# Fitting an antibody to a bacterial DUF2188 protein

An aspartate sits in a loop of our target, a bacterial DUF2188 domain-containing protein, carrying a negative charge into a stretch rich in lysine and arginine. That loop and the nearby strands form most of the site for a designed antibody Fv. Every structure and binding effect described here comes from computation, not measurement.

Target: MASREQNEHKFTHWVTLPGGGRRYWLEISGRHGWYARYVKEVDATEQTTRFCQEIYNPSGELVEVHEKFPTDKGHRKVR

Starting design: VH: EVKLVESGGGLVKPGGSLKLSCTASGITLSENFISWVRQIPEKRLEWVASINVDSDTYYPDSVKGRFTISRDNVRNILYLQMSSLRSEDTALYYCARGSNFDYWGQGTLVTVSS VL: DIVMTQAAFSNPVTLGTSASISCRSTKSDSPYGFSDEVYWYLQKPGQSPQLLIYQGLEQASGVPDRFSSSGSGTDFTLRISRVEAEDVGVYYCAQEDYNLYTFGGGTKLEIK

Backbone model:
């Protein structure tokens, strides 16, 4: 599992959650105005509780989610 | 404990059909992204099919139209229906969990030969 | 489609030293272009492939932290510090581009 220092290095944004955990995210630009957001949630001991990829269209609408942890569901359309 | 066991492989003539099964325990197939990946003996790996939790399916061009991935959620079994088989489909066929292929079965051998 | 390229053999290494395995991909033509996810697998003789690491974000369960990955875009590297005898096998890289997967041809790790 990654340390807090490793997560802060890999993810450019975060907020503290109730209970002392964190939600991290990193945005990656794609082609034609599409972008992805990698989202990682950890508990107060920095153990990963959720990891997913969110895909946004050029209008900023969330169109797909790829849950990766704790269970990998594959890419799923939101609409 | 996760367990994936492939079966249904065998010898088949070109143009023939075969249906592979992957019996799963320790995971629920309807809650996981699941794929078929094949390995030509002593050569490279090739992804051949995936199914997501919404039953959307994905295939490379090399098998699209000839192979169909499906699952039986009650029995927790993954299938690969293969038709119009060619000699280049000869391989060891694995089922694999997740989009990262974090668990693999032992494989079932399909041989397509005259 | 993405094409992944690996050398068939690594330079032989001495036990306890570091090894690097390289993988290069073509750029994705997908409408999204998010082909940063690279997976590394080890296939030991007579076994199924096993996941080692993906994208440097997390190790697979039971994989030592002496395995690390780096790179982006089209060039990716798996590094193994302190190589052990159990690390012998064929290493495959793979890339996923919106549910389409491509594997490299595999690199055999050799011990001096």
């Amino acid at each position: 599992m990654a340390s807090r220092e490793q997560n802060e290095h890999k993810f450019t944004h975060w907020v503290t959650l109730p209970g002392g955990g964190r939600r991290y995210w990193l945005e990656i630009s794609g082609r034609h105005g599409w972008y992805a957001r990698y989202v990682k949630e950890v508990d107060a001991t920095e153990q990963t509780t959720r990891f997913c990829q969110e895909i946004y269209n050029p209008s900023g609408e969330l169109v797909e989610v790829h849950e990766k942890f704790p269970t990998d569901k594959g890419h799923r359309k939101v609409r | 404990e996760v367990k994936l066991v492939e079966s249904g492989g065998g010898l088949v003539k070109p143009g023939g059909s075969l249906k592979l099964s992957c019996t799963a325990s320790g995971i629920t197939l309807s809650e996981n992204f699941i794929s078929w990946v094949r390995q030509i003996p002593e050569k490279r790996l090739e992804w051949v099919a995936s199914i997501n939790v919404d039953s959307d399916t994905y295939y490379p061009d090399s098998v699209k139209g000839r192979f169909t991935i499906s699952r039986d959620n009650v029995r927790n079994i993954l299938y690969l229906q293969m038709s119009s088989l060619r000699s280049e489909d000869t391989a060891l066929y694995y089922c694999a969990r997740g989009s990262n292929f974090d668990y693999w079965g032992q494989g079932t051998l399909v041989t397509v030969s005259s | 489609d993405i094409v992944m390229t690996q050398a068939a053999f690594s330079n032989p290494v001495t036990l306890g030293t570091s090894a690097s395995i390289s993988c290069r991909s073509t750029k994705s033509d997908s409408p999204y272009g998010f082909s940063d996810e690279v997976y590394w697998y080890l296939q030991k003789p007579g076994q199924s492939p096993q996941l080692l690491i993906y994208q440097g974000l997390e190790q697979a369960s039971g994989v030592p932290d002496r395995f690390s990955s780096s790179g982006s875009g089209t060039d990716f590297t798996l590094r193994i510090s302190r190589v052990e005898a159990e690390d012998v096998g064929v290493y495959y890289c793979a890339q996923e581009d919106y549910n389409l997967y491509t594997f490299g041809g595999g690199t055999k790790l050799e011990i001096k």

H: and L: mark the binder's heavy and light chains, and target residues have no prefix. Numbering runs sequentially along each chain.

At the start, H:Ser99 hydrogen-bonds to that aspartate, Asp72, and to His66. H:Phe33 lies along the same loop, and H:Asp54 forms a salt bridge with Arg76. Over on the strands, L:Tyr32 and L:Phe34 cover Trp34 and Ile55, while L:Glu37 pairs with Lys68. Each mutant is made from the best design so far and compared with it.

## 1. What do H:serine 99 to valine and L:glycine 33 to asparagine do?

Prediction: Computed binding goes down. In CDR-H3, H:Val99 keeps a backbone hydrogen bond to Asp72 but has no hydroxyl for serine's side-chain bonds to His66 and Asp72. That loss is the likelier cause, since L:33 only grazes the target with either residue.

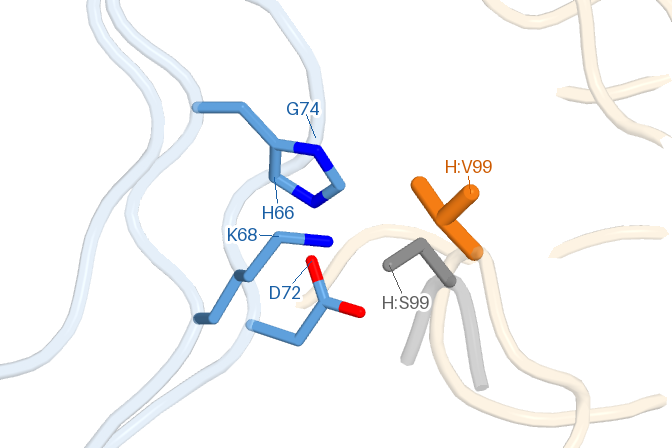
H:serine 99 to valine beside His66 and Asp72, with the old side chain gray, the new one orange and target residues blue. Throughout, dashed lines are the polar contacts of just the one model drawn; the description keeps to bonds found in a majority of the models.

## 2. How about H:asparagine 32 to serine with L:aspartate 29 to tyrosine?

Prediction: The mutant underperforms in silico. H:Ser32 skims Thr71 and Asp72 as asparagine did, and L:Tyr29 gives up a faint contact with Arg31. Elsewhere, H:Asn52 loses its hydrogen bond to the His75 backbone, a possible cost that cannot be pinned on either edit.

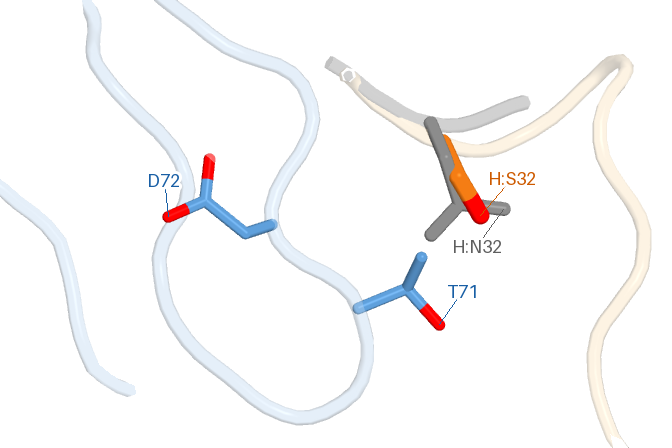
H:serine 32 replacing asparagine near Thr71 and Asp72.

## 3. What follows from H:phenylalanine 33 to aspartate and L:glutamate 96 to asparagine?

Prediction: This pair comes out behind. H:Phe33 rested against Lys73 and Gly74, its backbone bonded to that of Asp72, while L:Glu96 brushed His75. The mutant cannot be placed reliably on the target, so its contacts offer no explanation.

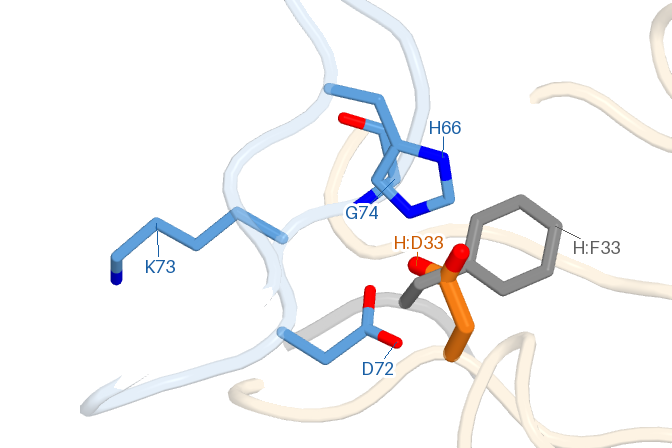
H:phenylalanine 33 to aspartate, with Asp72, Lys73 and Gly74.

## 4. What about H:phenylalanine 33 to valine plus H:serine 99 to asparagine?

Prediction: Computed binding drops. H:Val33 still touches Lys73 but loses Gly74 and the backbone bond to Asp72. H:Asn99, though polar, does not reproduce serine's side-chain bonds, suggesting that geometry matters here. The H:Asn52 bond to His75 also goes, and new bonds from H:Asn100 to Asp72 and L:Tyr39 to Lys68 apparently fail to compensate.

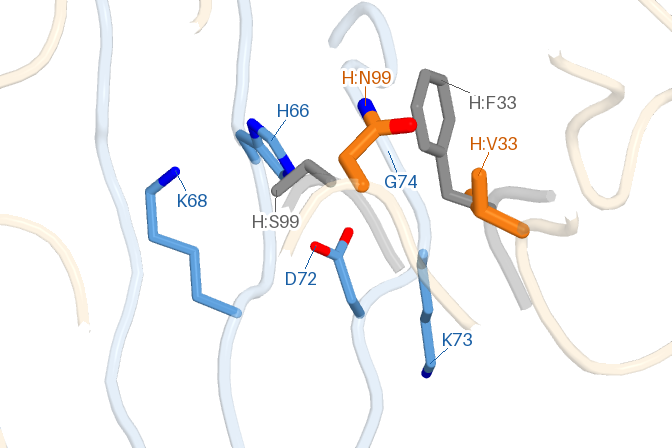
H:serine 99 to asparagine and H:phenylalanine 33 to valine around His66, Asp72 and Lys73.

## 5. What does H:valine 53 to alanine change?

Prediction: Computed binding goes up, and the edit is carried forward. In CDR-H2, valine leaned on Lys73 and Arg76. H:Ala53 stays against Lys73 and adds a backbone-to-backbone hydrogen bond with it, although H:Phe33 slips off that lysine. The smaller side chain probably lets the two main chains approach closely enough to pair.

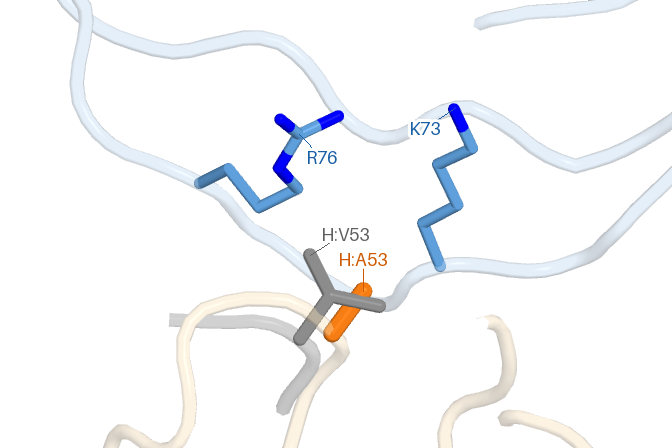
H:valine 53 to alanine next to Lys73 and Arg76.

## 6. How do H:asparagine 32 to leucine and H:serine 99 to arginine fare?

Prediction: They underperform in silico. H:Arg99 trades serine's hydrogen bonds for a salt bridge with Asp72, and H:Leu32 makes no lasting contact. The binder shifts, gaining light-chain salt bridges to Lys10 and Lys68 but losing the bonds from H:Phe33 and H:Asn52 to the loop's backbone. Arginine's charge suits Asp72, but its bulk may dislodge the neighbours.

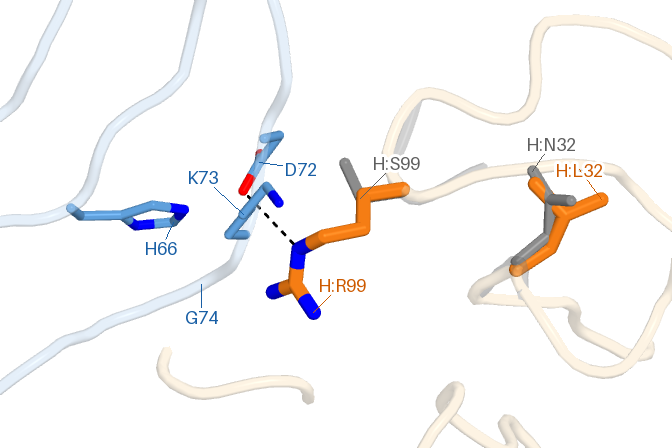
H:serine 99 to arginine and H:asparagine 32 to leucine near His66 and Asp72, with the old binder overlaid on the new pose.

## 7. What comes of L:leucine 57 to isoleucine and L:tyrosine 98 to histidine?

Prediction: The mutant comes out ahead, and both edits stay. L:Leu57 touched Phe51, whereas L:Ile57 sits against Tyr38 and hydrogen-bonds through its backbone to Lys10. L:His98 preserves tyrosine's bond and packing with Glu64. Isoleucine branches closer to the backbone and may fit this surface better, but neither edit is tested alone.

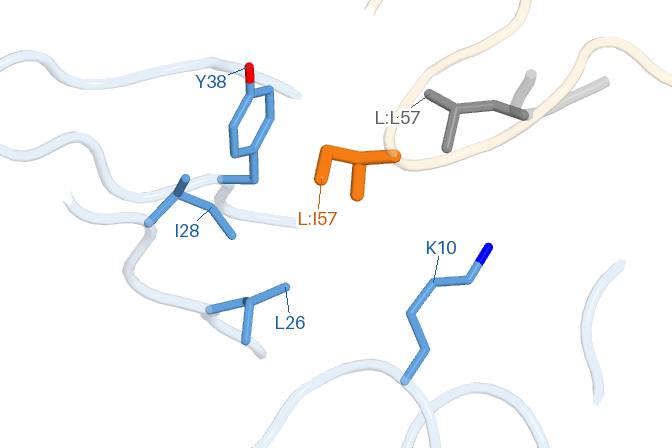
L:leucine 57 to isoleucine among Lys10, Leu26 and Tyr38, with the old binder overlaid on the new pose.

## 8. Do H:phenylalanine 33 to tyrosine and L:tyrosine 101 to histidine matter?

Prediction: Together they outperform the best design so far in silico, and both are kept. H:Tyr33 retains the backbone bond to Asp72 and the Gly74 contact while restoring packing against Lys73. L:101 has no stable contact before or after. The ring's fuller contact is a plausible reason, though an indirect effect of L:His101 remains possible.

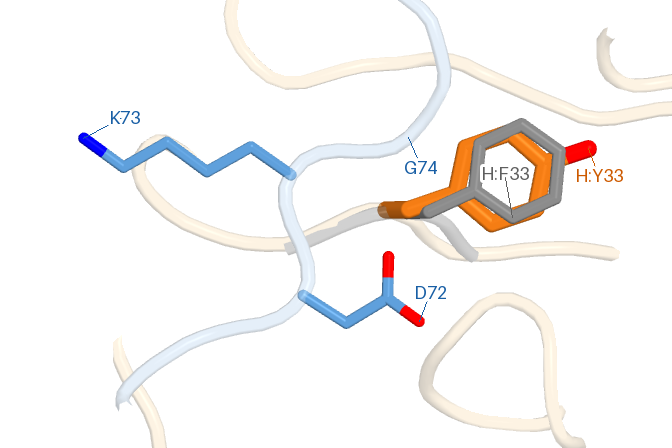
H:phenylalanine 33 to tyrosine alongside Asp72, Lys73 and Gly74.

## 9. What happens with L:aspartate 29 to glutamate and L:proline 31 to tyrosine?

Prediction: Computed binding is about level, and neither edit is kept. The longer L:Glu29 reaches Arg31 for a salt bridge and adds a backbone bond to His32. However, L:Tyr31 loses proline's backbone bond with Arg31 and its packing against Trp34. Gains and losses may cancel.

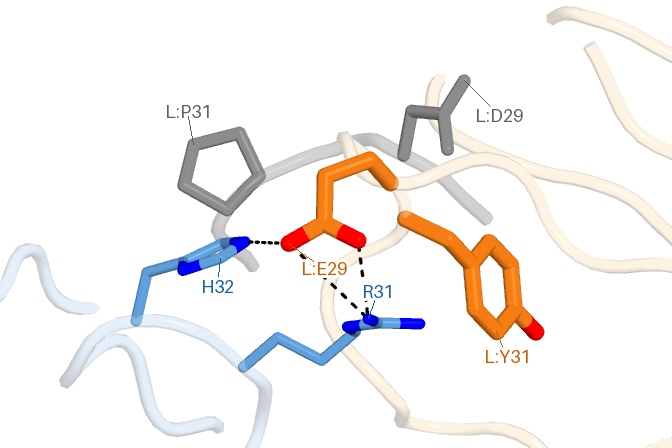
L:proline 31 to tyrosine and L:aspartate 29 to glutamate by Arg31 and His32, with the old binder overlaid on the new pose.

## 10. And H:serine 55 to glycine with L:aspartate 29 to glutamate?

Prediction: The mutant roughly ties and is set aside. H:55 stays clear of the target, and L:Glu29 only grazes Arg31, as aspartate did. The previous mutant's salt bridge may therefore have depended on the accompanying edit at L:31.

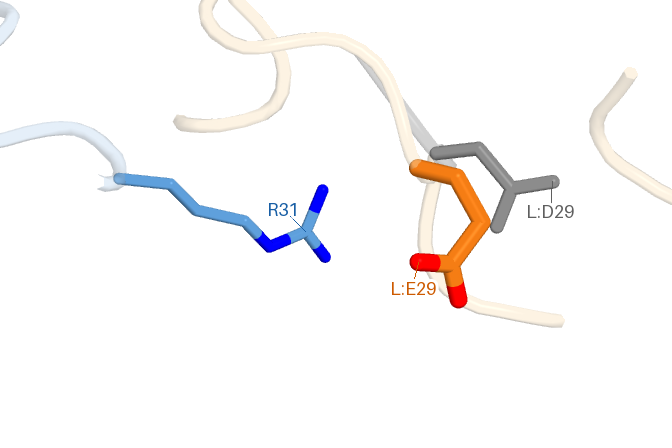
L:aspartate 29 to glutamate near Arg31.

## 11. What is the effect of H:asparagine 100 to serine?

Prediction: Computed binding hardly moves, so asparagine stays. Both residues only brush Asp72, and a new contact between L:Ile57 and Phe51 brings no evident benefit.

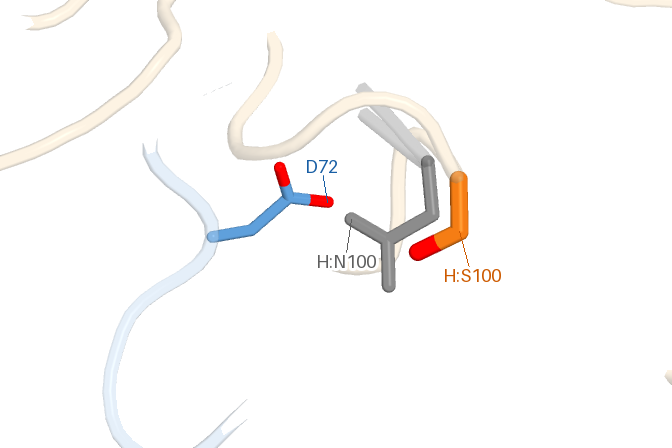
H:asparagine 100 to serine beside Asp72.

## 12. How does H:aspartate 54 to threonine fare?

Prediction: It comes out behind. H:Asp54 lay against Arg76 in a salt bridge, while neutral threonine merely skims His75. The bonds from L:Ile57 to Lys10 and L:Asn99 to His75 vanish too, as does H:Tyr33's contact with Lys73. This single edit suggests that the charge pair helps seat the wider interface.

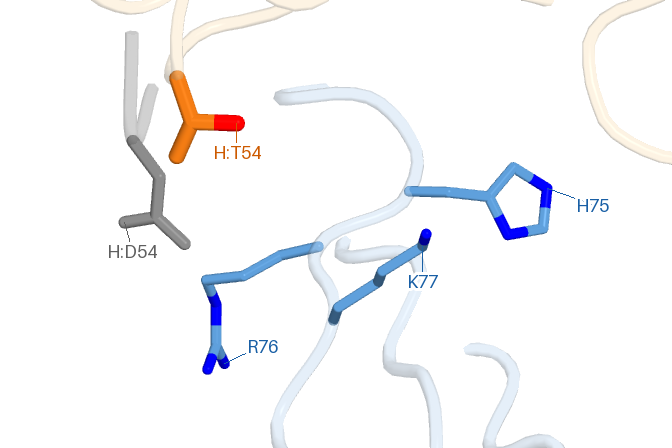
H:aspartate 54 to threonine, with His75, Arg76 and Lys77.

## 13. What does H:serine 55 to glycine do alone?

Prediction: The result in silico is much the same, and serine remains. Neither residue holds a contact with the target, which probably explains the tolerance. L:Ile57 again picks up Phe51.

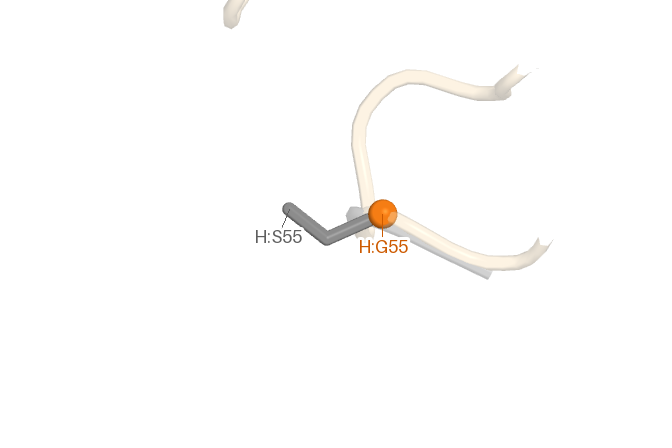
H:serine 55 to glycine, with no target residue close enough to draw.

## 14. Where do H:asparagine 52 to phenylalanine and L:glutamate 96 to arginine lead?

Prediction: Computed binding goes down sharply. H:Phe52 lies against Gly74 and His75 but cannot make asparagine's hydrogen bond to the His75 backbone. L:Glu96, by now also bonded to His75, gives way to a positive charge close to Lys68, which likely repels it. The H:Asp54 salt bridge and the L:Asn99 bond to His75 disappear as well. Either edit, or both, could be responsible.

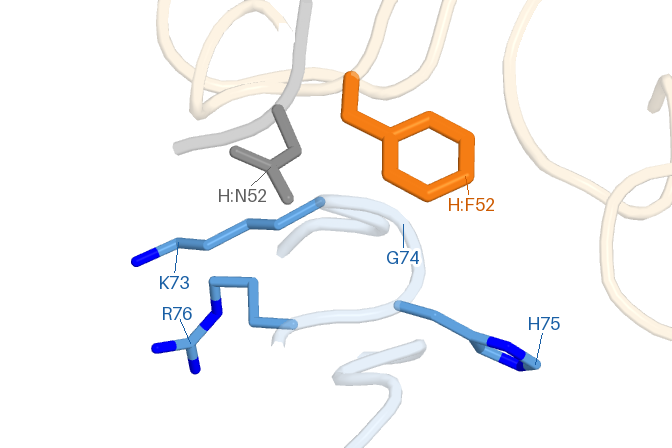
H:asparagine 52 to phenylalanine near Gly74, His75 and Arg76.

## 15. What about H:asparagine 100 to serine with L:serine 35 to aspartate?

Prediction: The mutant comes out about even and is not adopted. H:Ser100 remains at the fringe of Asp72, and L:Asp35, like serine, finds no steady partner on the target.

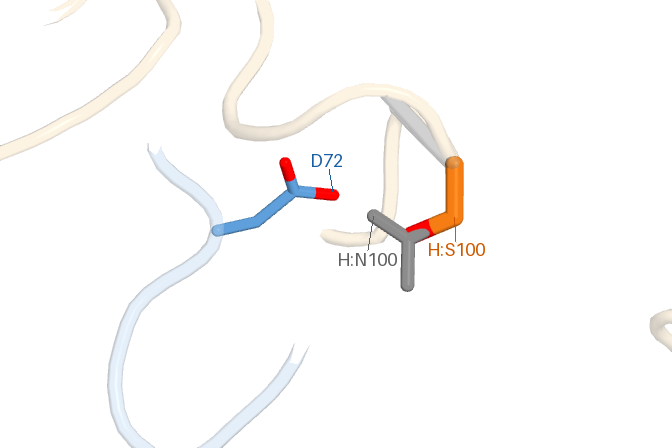
H:asparagine 100 to serine, shown with Asp72.

## What this target wants from a binder

The best design overall is mutant 8, which comes out far ahead of the start in the prediction and has a confidently modelled interface. It carries H:Tyr33, H:Ala53, L:Ile57, L:His98 and L:His101.

Final design: VH: EVKLVESGGGLVKPGGSLKLSCTASGITLSENYISWVRQIPEKRLEWVASINADSDTYYPDSVKGRFTISRDNVRNILYLQMSSLRSEDTALYYCARGSNFDYWGQGTLVTVSS VL: DIVMTQAAFSNPVTLGTSASISCRSTKSDSPYGFSDEVYWYLQKPGQSPQLLIYQGIEQASGVPDRFSSSGSGTDFTLRISRVEAEDVGVYYCAQEDHNLHTFGGGTKLEIK

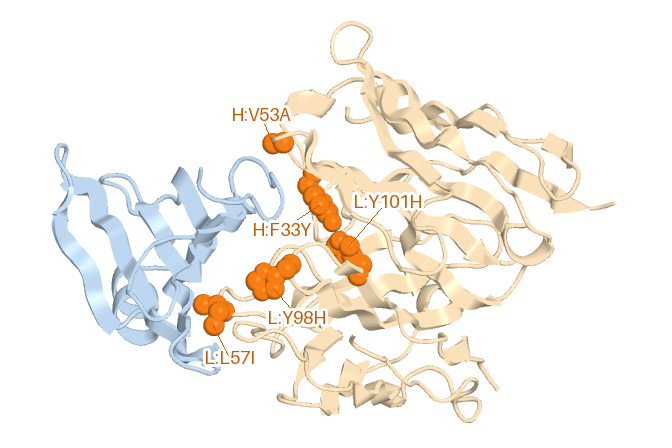
The whole final complex, with the target pale blue, the binder pale orange and side chains that differ from the start as orange spheres.

The predictions favor a close, hydrogen-bonded fit along the loop from Asp72 to Arg76. That means a small hydroxyl side chain at H:99, an aromatic ring at H:33, asparagine at H:52, a small residue at H:53 and a negative charge at H:54. L:Glu96, L:His98 and L:Asn99 supply polar partners for His75.

On the strands, the favored design covers hydrophobic residues with L:Pro31, L:Tyr32, L:Phe34 and L:Ile57. Acidic side chains meet the site's other positive charges: L:Glu37 with Lys68, L:Glu58 with Lys40 and H:Asp56 with Arg79, although no edit tests these pairs.

H:55, H:100 and L:35 appear tolerant of the edits tried. The predictions argue against larger or nonpolar residues at H:99, losing the ring at H:33, bulk at H:52 and positive charge near Lys68, though each of those lessons comes from paired edits. The most direct evidence is for keeping the acid opposite Arg76.